# Designing a minibinder for translation initiation factor 1A

The target is translation initiation factor 1A from Candidatus Marsarchaeota group 2.

Target sequence: MVEANTPSDKELRKPAEGELLGVIIQLVGYDRAKVRCSDYKVRVCRIPGRMKKKIWLRENDIVLVAPWDFQSDTRGDIVYKYEKDEVRKLKSLGIQLPE

Starting binder sequence: QRRRGRRLLLRNMRRLVEAIRRGATRSEMQRQFVEGEEYLIRNGVSPELLMRFDRFYNRLDDRYFDGFEEEEEEEEEEEEDEELLEELDQ

This is the structural model for those sequences.
Amino acid sequence: MVEANTPSDKELRKPAEGELLGVIIQLVGYDRAKVRCSDYKVRVCRIPGRMKKKIWLRENDIVLVAPWDFQSDTRGDIVYKYEKDEVRKLKSLGIQLPE
Amino acid sequence: QRRRGRRLLLRNMRRLVEAIRRGATRSEMQRQFVEGEEYLIRNGVSPELLMRFDRFYNRLDDRYFDGFEEEEEEEEEEEEDEELLEELDQ
């Protein structure tokens, strides 16, 4: 039996409870993005400071969204960006990506 | 007109700070931000000042709810906001 473990393979980030997959459909300036989420709702999402320092977001990026407690159907935070190889892994696992 | 927009911005920034000092929850801060944003829009505040309000709120949320402090480079805007808040007290 052979099991391949590599240190470079970070576990693929998956939605935690309450988090949704989303696709950025529009950048709306100022640290905000419209995201179509896996529950079929479009949210205006805040980009937290720790993400802004590390990550450049673009239209069609696949992200994780944490809906706000206030106006949870229309507001949220972007909490993770999937890179191209990670998106491939999501697809290979049969995970339905937002369109 | 510019002076009025700045004054409205500063009042709404102060309202957020006062809420934080009273121990507001993250959900209450989200509500205060949305109401402040809507107020500024209704009163014709420029996109530039709306962007300042948005960034100010983000700094508060980062600091008080995410435990994230801004790097030195963003301290300049924080200092500008502080100067503007002092102007309102005049």

All structures and binding outcomes here are model predictions, and none were measured in an experiment.

## Step 1: E37->D

The first mutation shortened E37, a residue in the binder's second helix that formed a salt bridge with the target's R75. By the model, the variant was less likely to bind, so the starting design remained the current lead. D37 made no consistent contact with the target. Aspartate carries the same charge as glutamate but is a carbon shorter, which probably left R75 out of reach.

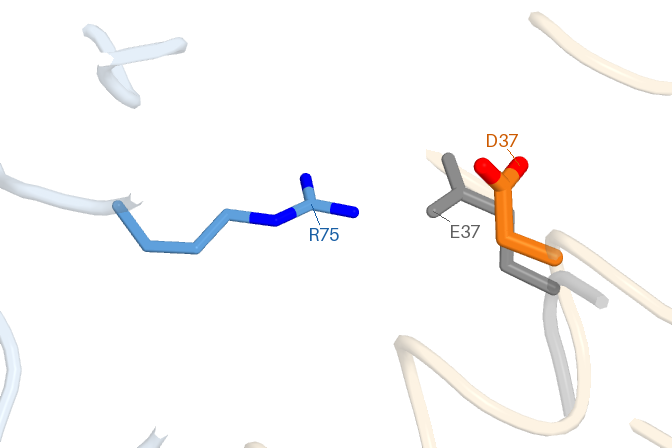
E37->D near the target's R75, with the old side chain in gray, the new one in orange and target residues in blue. These views use one predicted model apiece and draw its polar contacts as dashes; the text goes by what most predictions agree on, which may be fewer bonds.

## Step 2: S27->R

Binder residue S27, also in helix 2, only grazed the target's D69 and F70. With arginine there, the model judged the design more likely to bind, and it became the current lead. R27 rested against both residues, while the binder's E71 gained contact with the target's K53. The long side chain plausibly covered surface that serine could not, and a positive charge should suit the neighborhood of D69.

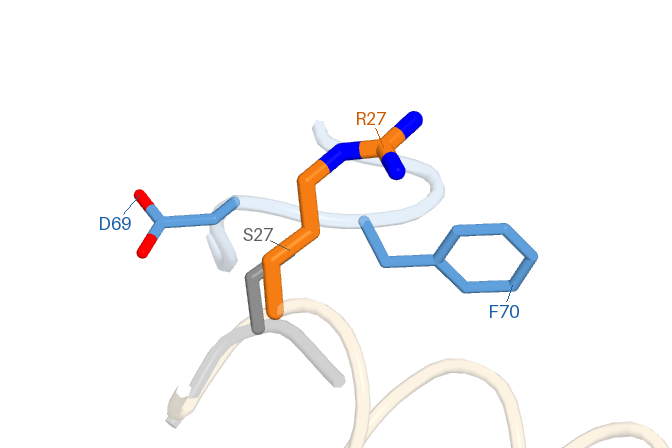
S27->R beside the target's D69 and F70.

## Step 3: P47->E

In the current lead, P47 of binder helix 3 had no lasting contact with the target. Changing it to glutamate left the predicted likelihood of binding about the same, and proline stayed. E47 found no partner either, suggesting that this side chain mattered little to the interface.

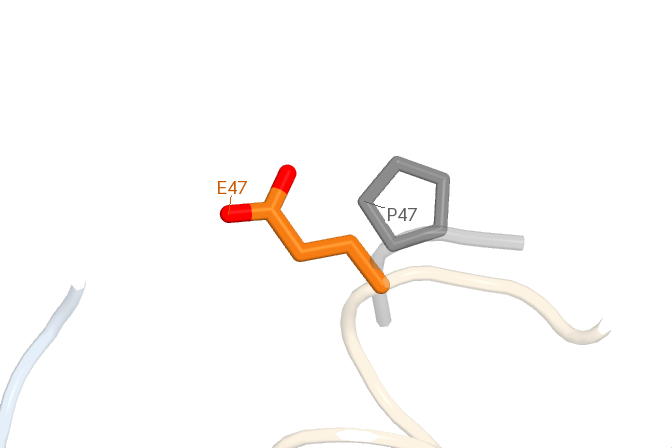
P47->E, with no target residue close enough to be drawn.

## Step 4: V34->K

This step put lysine in place of V34, which leaned from binder helix 2 onto the target's F70. The variant was far less likely to bind, by the model, and was discarded. The model could not place it on the target with confidence, so its contacts are unknown. A long, charged side chain may have been a poor substitute for compact, nonpolar valine against an aromatic ring.

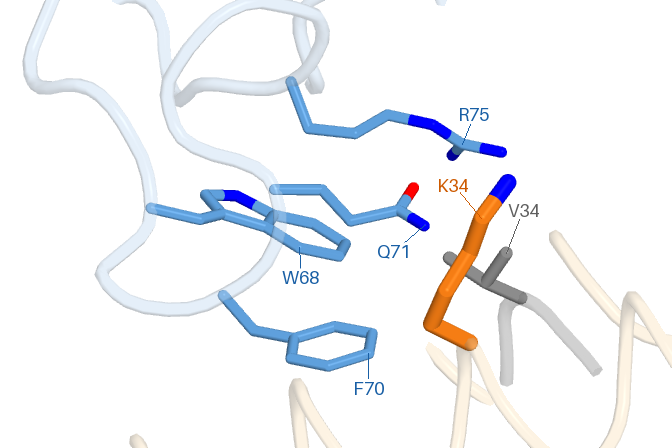
V34->K with the target's W68, F70, Q71 and R75.

## Step 5: E71->W

E71, in a binder loop, lay against the target's K53. Tryptophan made the design neither more nor less likely to bind in the model, and it was not kept. W71 preserved the contact with K53, though the binder's E74 lost a salt bridge to the target's K52. The acidic charge at position 71 appeared dispensable.

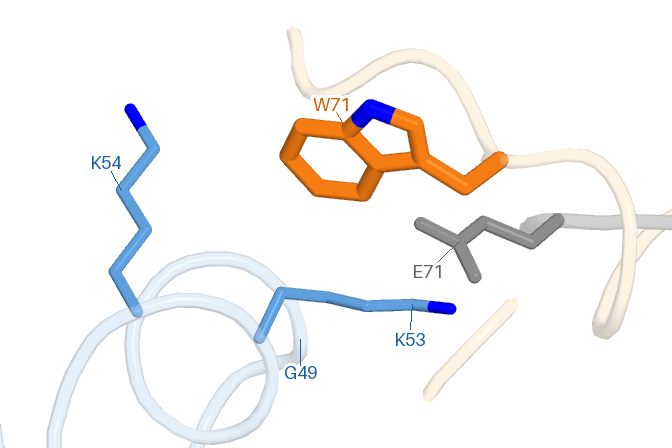
E71->W near the target's G49, K53 and K54.

## Step 6: D54->E

On binder helix 3, D54 formed a salt bridge with the target's R32 but also sat near the like charge of its D31. Lengthening it to glutamate made no real difference to predicted binding, so the current lead stood. E54 kept the salt bridge, nestled against R32 and was no longer close to D31. Those apparent improvements brought no clear benefit.

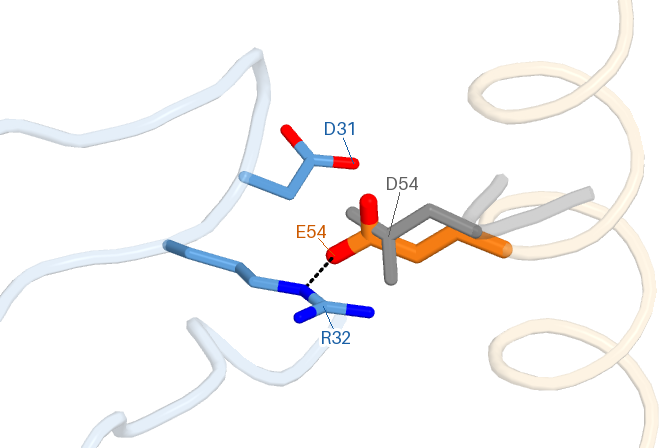
D54->E beside the target's D31 and R32.

## Step 7: V34->R

Next, the binder's V34, in contact with the target's F70, became arginine. The model rated this design much less likely to bind, and valine was retained. R34 still touched F70 and hydrogen-bonded to the target's Q71, but it also pressed against the positively charged R75. Together with the lysine result, this suggests that a long, positive side chain fits badly so close to that arginine, even when it adds contacts.

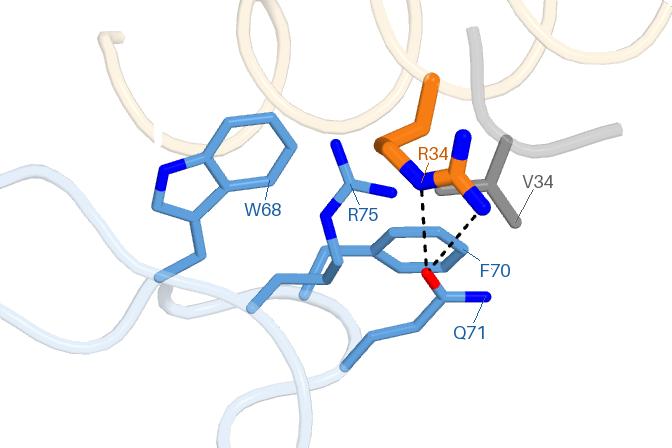
V34->R among the target's W68, F70, Q71 and R75.

## Step 8: Q30->E

Q30 in binder helix 2 rested on the target's W68 and hydrogen-bonded to the backbone of D69 and F70. Swapping it for glutamate made binding far less likely, by the model, and the mutation was dropped. E30 kept those contacts but brought a negative charge close to D69, and the binder's E71 lost touch with the target's K53. Repulsion may have contributed in this design, though the largely preserved contacts do not explain so large a fall.

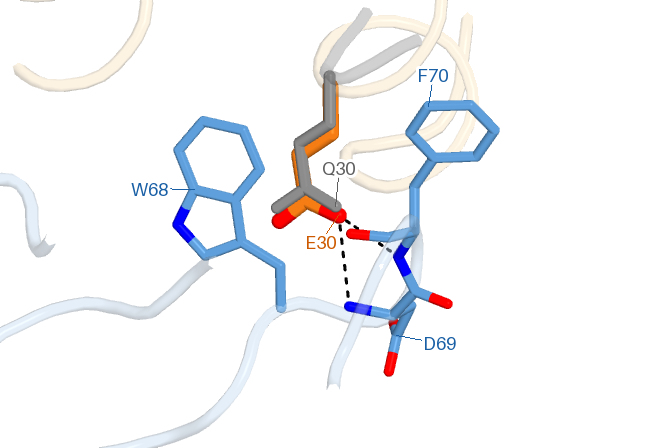
Q30->E beside the target's W68, D69 and F70.

## Step 9: E71->F

The binder's loop residue E71, which touched the target's K53, was changed to phenylalanine. By the model, binding was about as likely as before, and glutamate stayed. F71 also lay against K53. Since an acid and both aromatics fared alike, this contact seemed to depend little on side-chain chemistry.

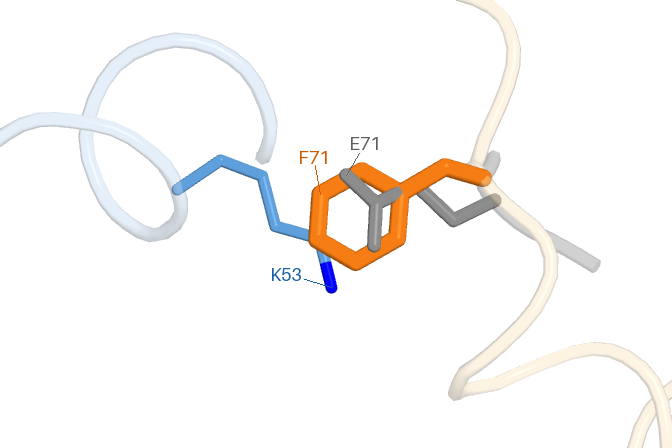
E71->F next to the target's K53.

## Step 10: D54->L

Leucine replaced the binder's D54, which paired with the target's R32 and lay near D31. The predicted chance of binding held roughly level, leaving the current lead in place. L54 touched R32 without a salt bridge, and the binder's V34 gained contact with the target's R75. Meanwhile, binder D62 lost its salt bridge to target R46, and binder D66 lost a backbone hydrogen bond to target R50. The gains and losses may have canceled, but position 54 did not seem to need a charge.

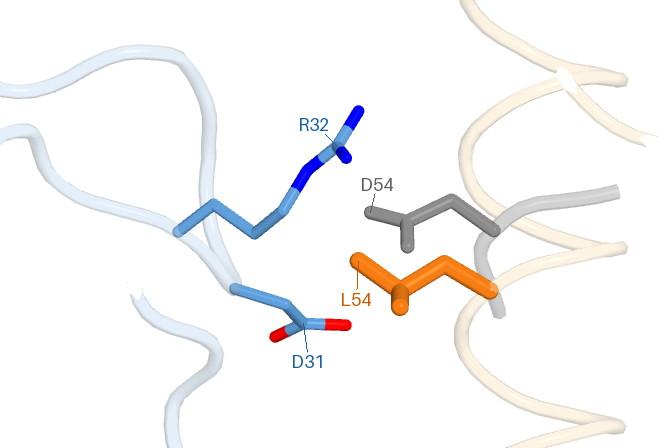
D54->L beside the target's D31 and R32.

## Step 11: R26->D

This mutation reversed the charge of R26 in binder helix 2, which formed a salt bridge with the target's D77 while sitting near its R46. The resulting design was less likely to bind, according to the model, and was set aside. D26 lost the bridge and lay near the target's acidic D69. The binder's D61 and D62 also lost contacts with the target's R46, and D62 lost its hydrogen bond to the G49 backbone. The reversal probably both added repulsion and unsettled the neighboring helix's hold.

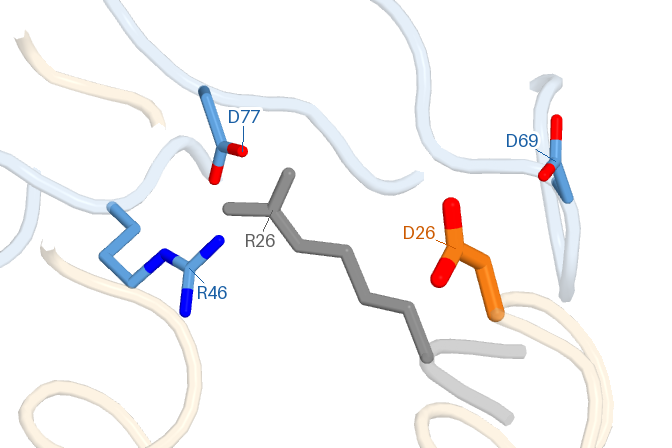
R26->D with the target's R46, D69 and D77.

## Step 12: F33->P and E70->S

Two binder residues changed together: F33 in helix 2, which lay against the target's R32 and W68, and E70, a loop residue with no regular target contact. The model found the pair much less likely to bind, and neither mutation was kept. No reliable bound arrangement emerged. Proline is the likelier culprit, since it removes an aromatic ring and tends to break helices, but neither mutation was tested alone.

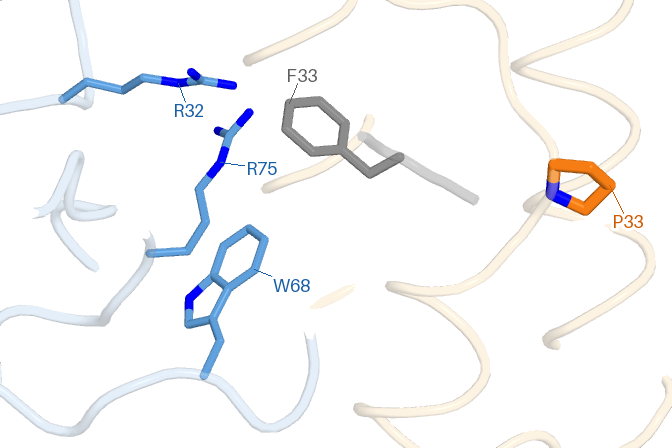
F33->P laid onto the earlier design's pose, with the target's R32, W68 and R75.

## Step 13: N58->D and D61->M

Both of these mutations fell in binder helix 3. N58 hydrogen-bonded to the target's D31 and touched R46, while D61 lay against R46 in a salt bridge, near the like charge of the target's D77. Together they made the design more likely to bind, by the model, and it became the current lead.

D58 stayed against R46 and, although close to D31, took over the salt bridge to the target's R32 from the binder's D54. M61 only brushed R46, which now paired with the binder's D66, itself near D77. The acidic charges may have been better placed for the target's arginines, but the credit cannot be divided between the mutations.

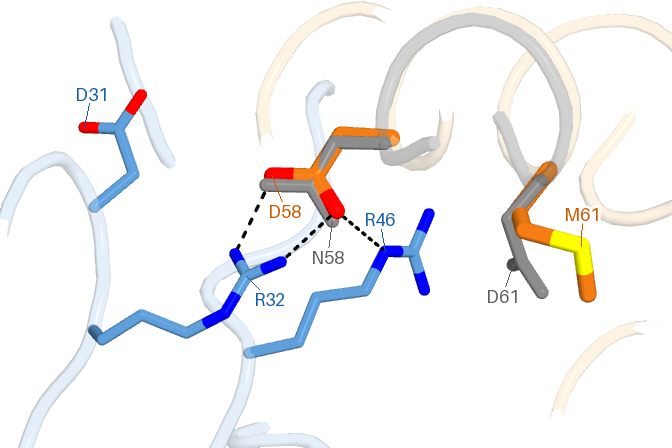
N58->D and D61->M near the target's D31, R32 and R46.

## Step 14: Q30->E

Glutamate was tried at binder position 30 in the new lead, where Q30 still touched the target's W68 and bonded to the backbone of D69 and F70. This time the predicted likelihood of binding hardly moved, and glutamine stayed. E30 kept those interactions and also touched D69, despite their like charges. The cost seen in step 8 apparently depended on the rest of the binder, for reasons the local contacts do not reveal.

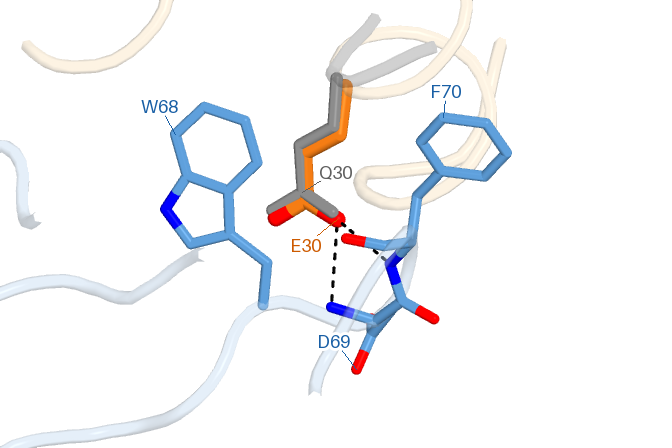
Q30->E with the target's W68, D69 and F70.

## Step 15: D54->I

The binder's D54, by now only in faint contact with the target's R32, became isoleucine. In the model's view this design was more likely to bind, and it took over as the current lead. I54 settled against the target's Y30, as did the binder's L50, and the binder's R55 gained a salt bridge to the target's D31.

With D58 serving R32, position 54 was probably free to offer nonpolar surface to the tyrosine ring. Leucine had brought no gain, but it was tested in an earlier lead, so the difference could reflect either side-chain shape or context.

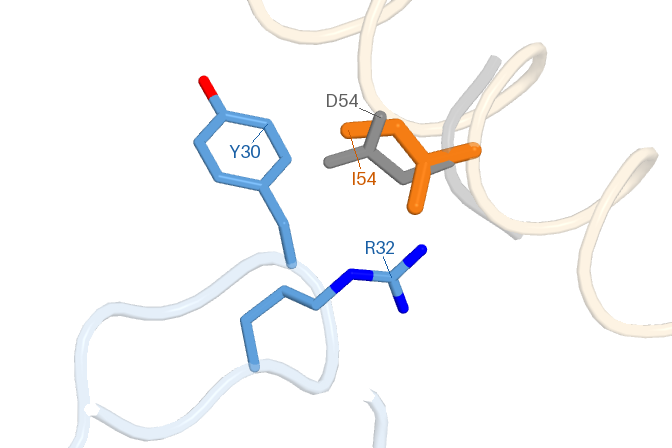
D54->I beside the target's Y30 and R32.

## Step 16: F68->Y

F68, in a binder loop, lay across the target's G49, R50 and K53. Adding a hydroxyl to make tyrosine left the design about equally likely to bind, by the model, so phenylalanine was kept. Y68 touched G49 and R50, while the binder's E74 picked up the contact with K53. Either ring seemed adequate for this patch.

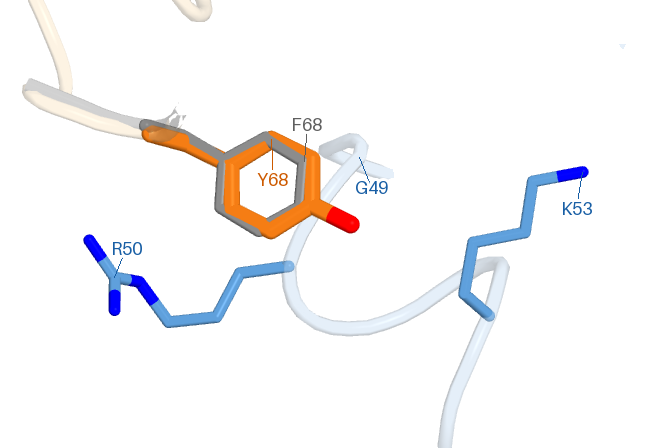
F68->Y against the target's G49, R50 and K53.

## Step 17: Q30->E

The binder's Q30, still against the target's W68 and bonded to the D69 and F70 backbone, was changed to glutamate in the lead carrying I54. Predicted binding was essentially unchanged, and the mutation was not adopted. E30 made the same contacts as in step 14, including the close approach to D69. This lead, too, seemed to tolerate the charge without profiting from it.

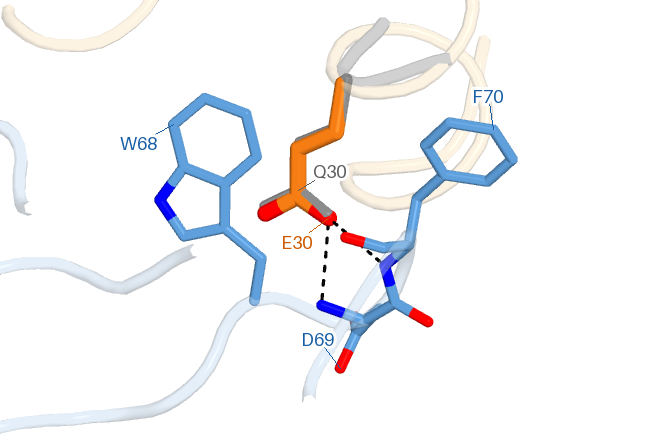
Q30->E near the target's W68, D69 and F70.

## Step 18: F68->Y and E74->I

This step combined tyrosine at the binder's F68, which covered the target's G49, R50 and K53, with isoleucine at E74, a helix 4 residue that just skimmed K53. The model saw little change in the likelihood of binding, and the current lead stood. Y68 again touched G49 and R50, and I74 had no persistent contact. As tyrosine alone had also made little difference, E74 probably contributed little.

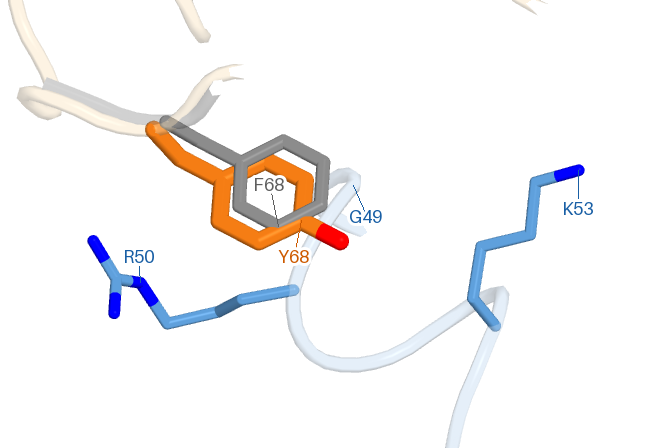
F68->Y with the target's G49, R50 and K53.

## The final design

The best design was the one from step 15, carrying S27->R, D54->I, N58->D and D61->M. By the model, it was far more likely to bind than the starting design, and its interface was predicted with confidence.

Final binder sequence: QRRRGRRLLLRNMRRLVEAIRRGATRREMQRQFVEGEEYLIRNGVSPELLMRFIRFYDRLMDRYFDGFEEEEEEEEEEEEDEELLEELDQ

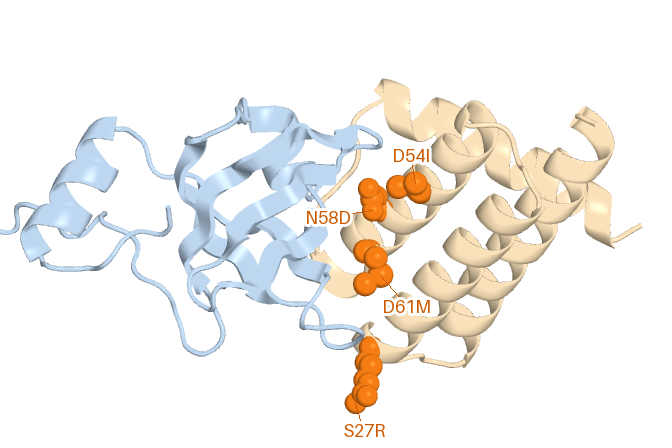
The final complex, with the target in pale blue, the binder in pale orange and the side chains that differ from the start as orange spheres.

## What this target wants from a binder

The predictions favor a helix that covers the target's W68 to Q71 loop. In binder helix 2, that meant a long arginine at 27, glutamine at 30 for backbone hydrogen bonds, an aromatic ring at 33 against W68 and a compact nonpolar residue at 34 against F70. Position 37 favored glutamate, long enough to reach the target's R75.

On binder helix 3, the model favored nonpolar L50, M51 and I54 around the target's Y30, with R55 pairing with the target's D31 and Y57 meeting its W68. Binder aspartates at 58, 62 and 66 engaged the target's R46, and D58 also reached R32, though its benefit was seen only alongside M61. Either phenylalanine or tyrosine at binder position 68 covered the target's G49 and R50. Binder positions 47, 71 and 74 tolerated the substitutions tried.

The predictions argue against long positive side chains at binder position 34, aspartate at 26 or 37, and probably proline at 33. Glutamate at 30 was at best neutral and in one lead very costly, so glutamine is the safer predicted choice.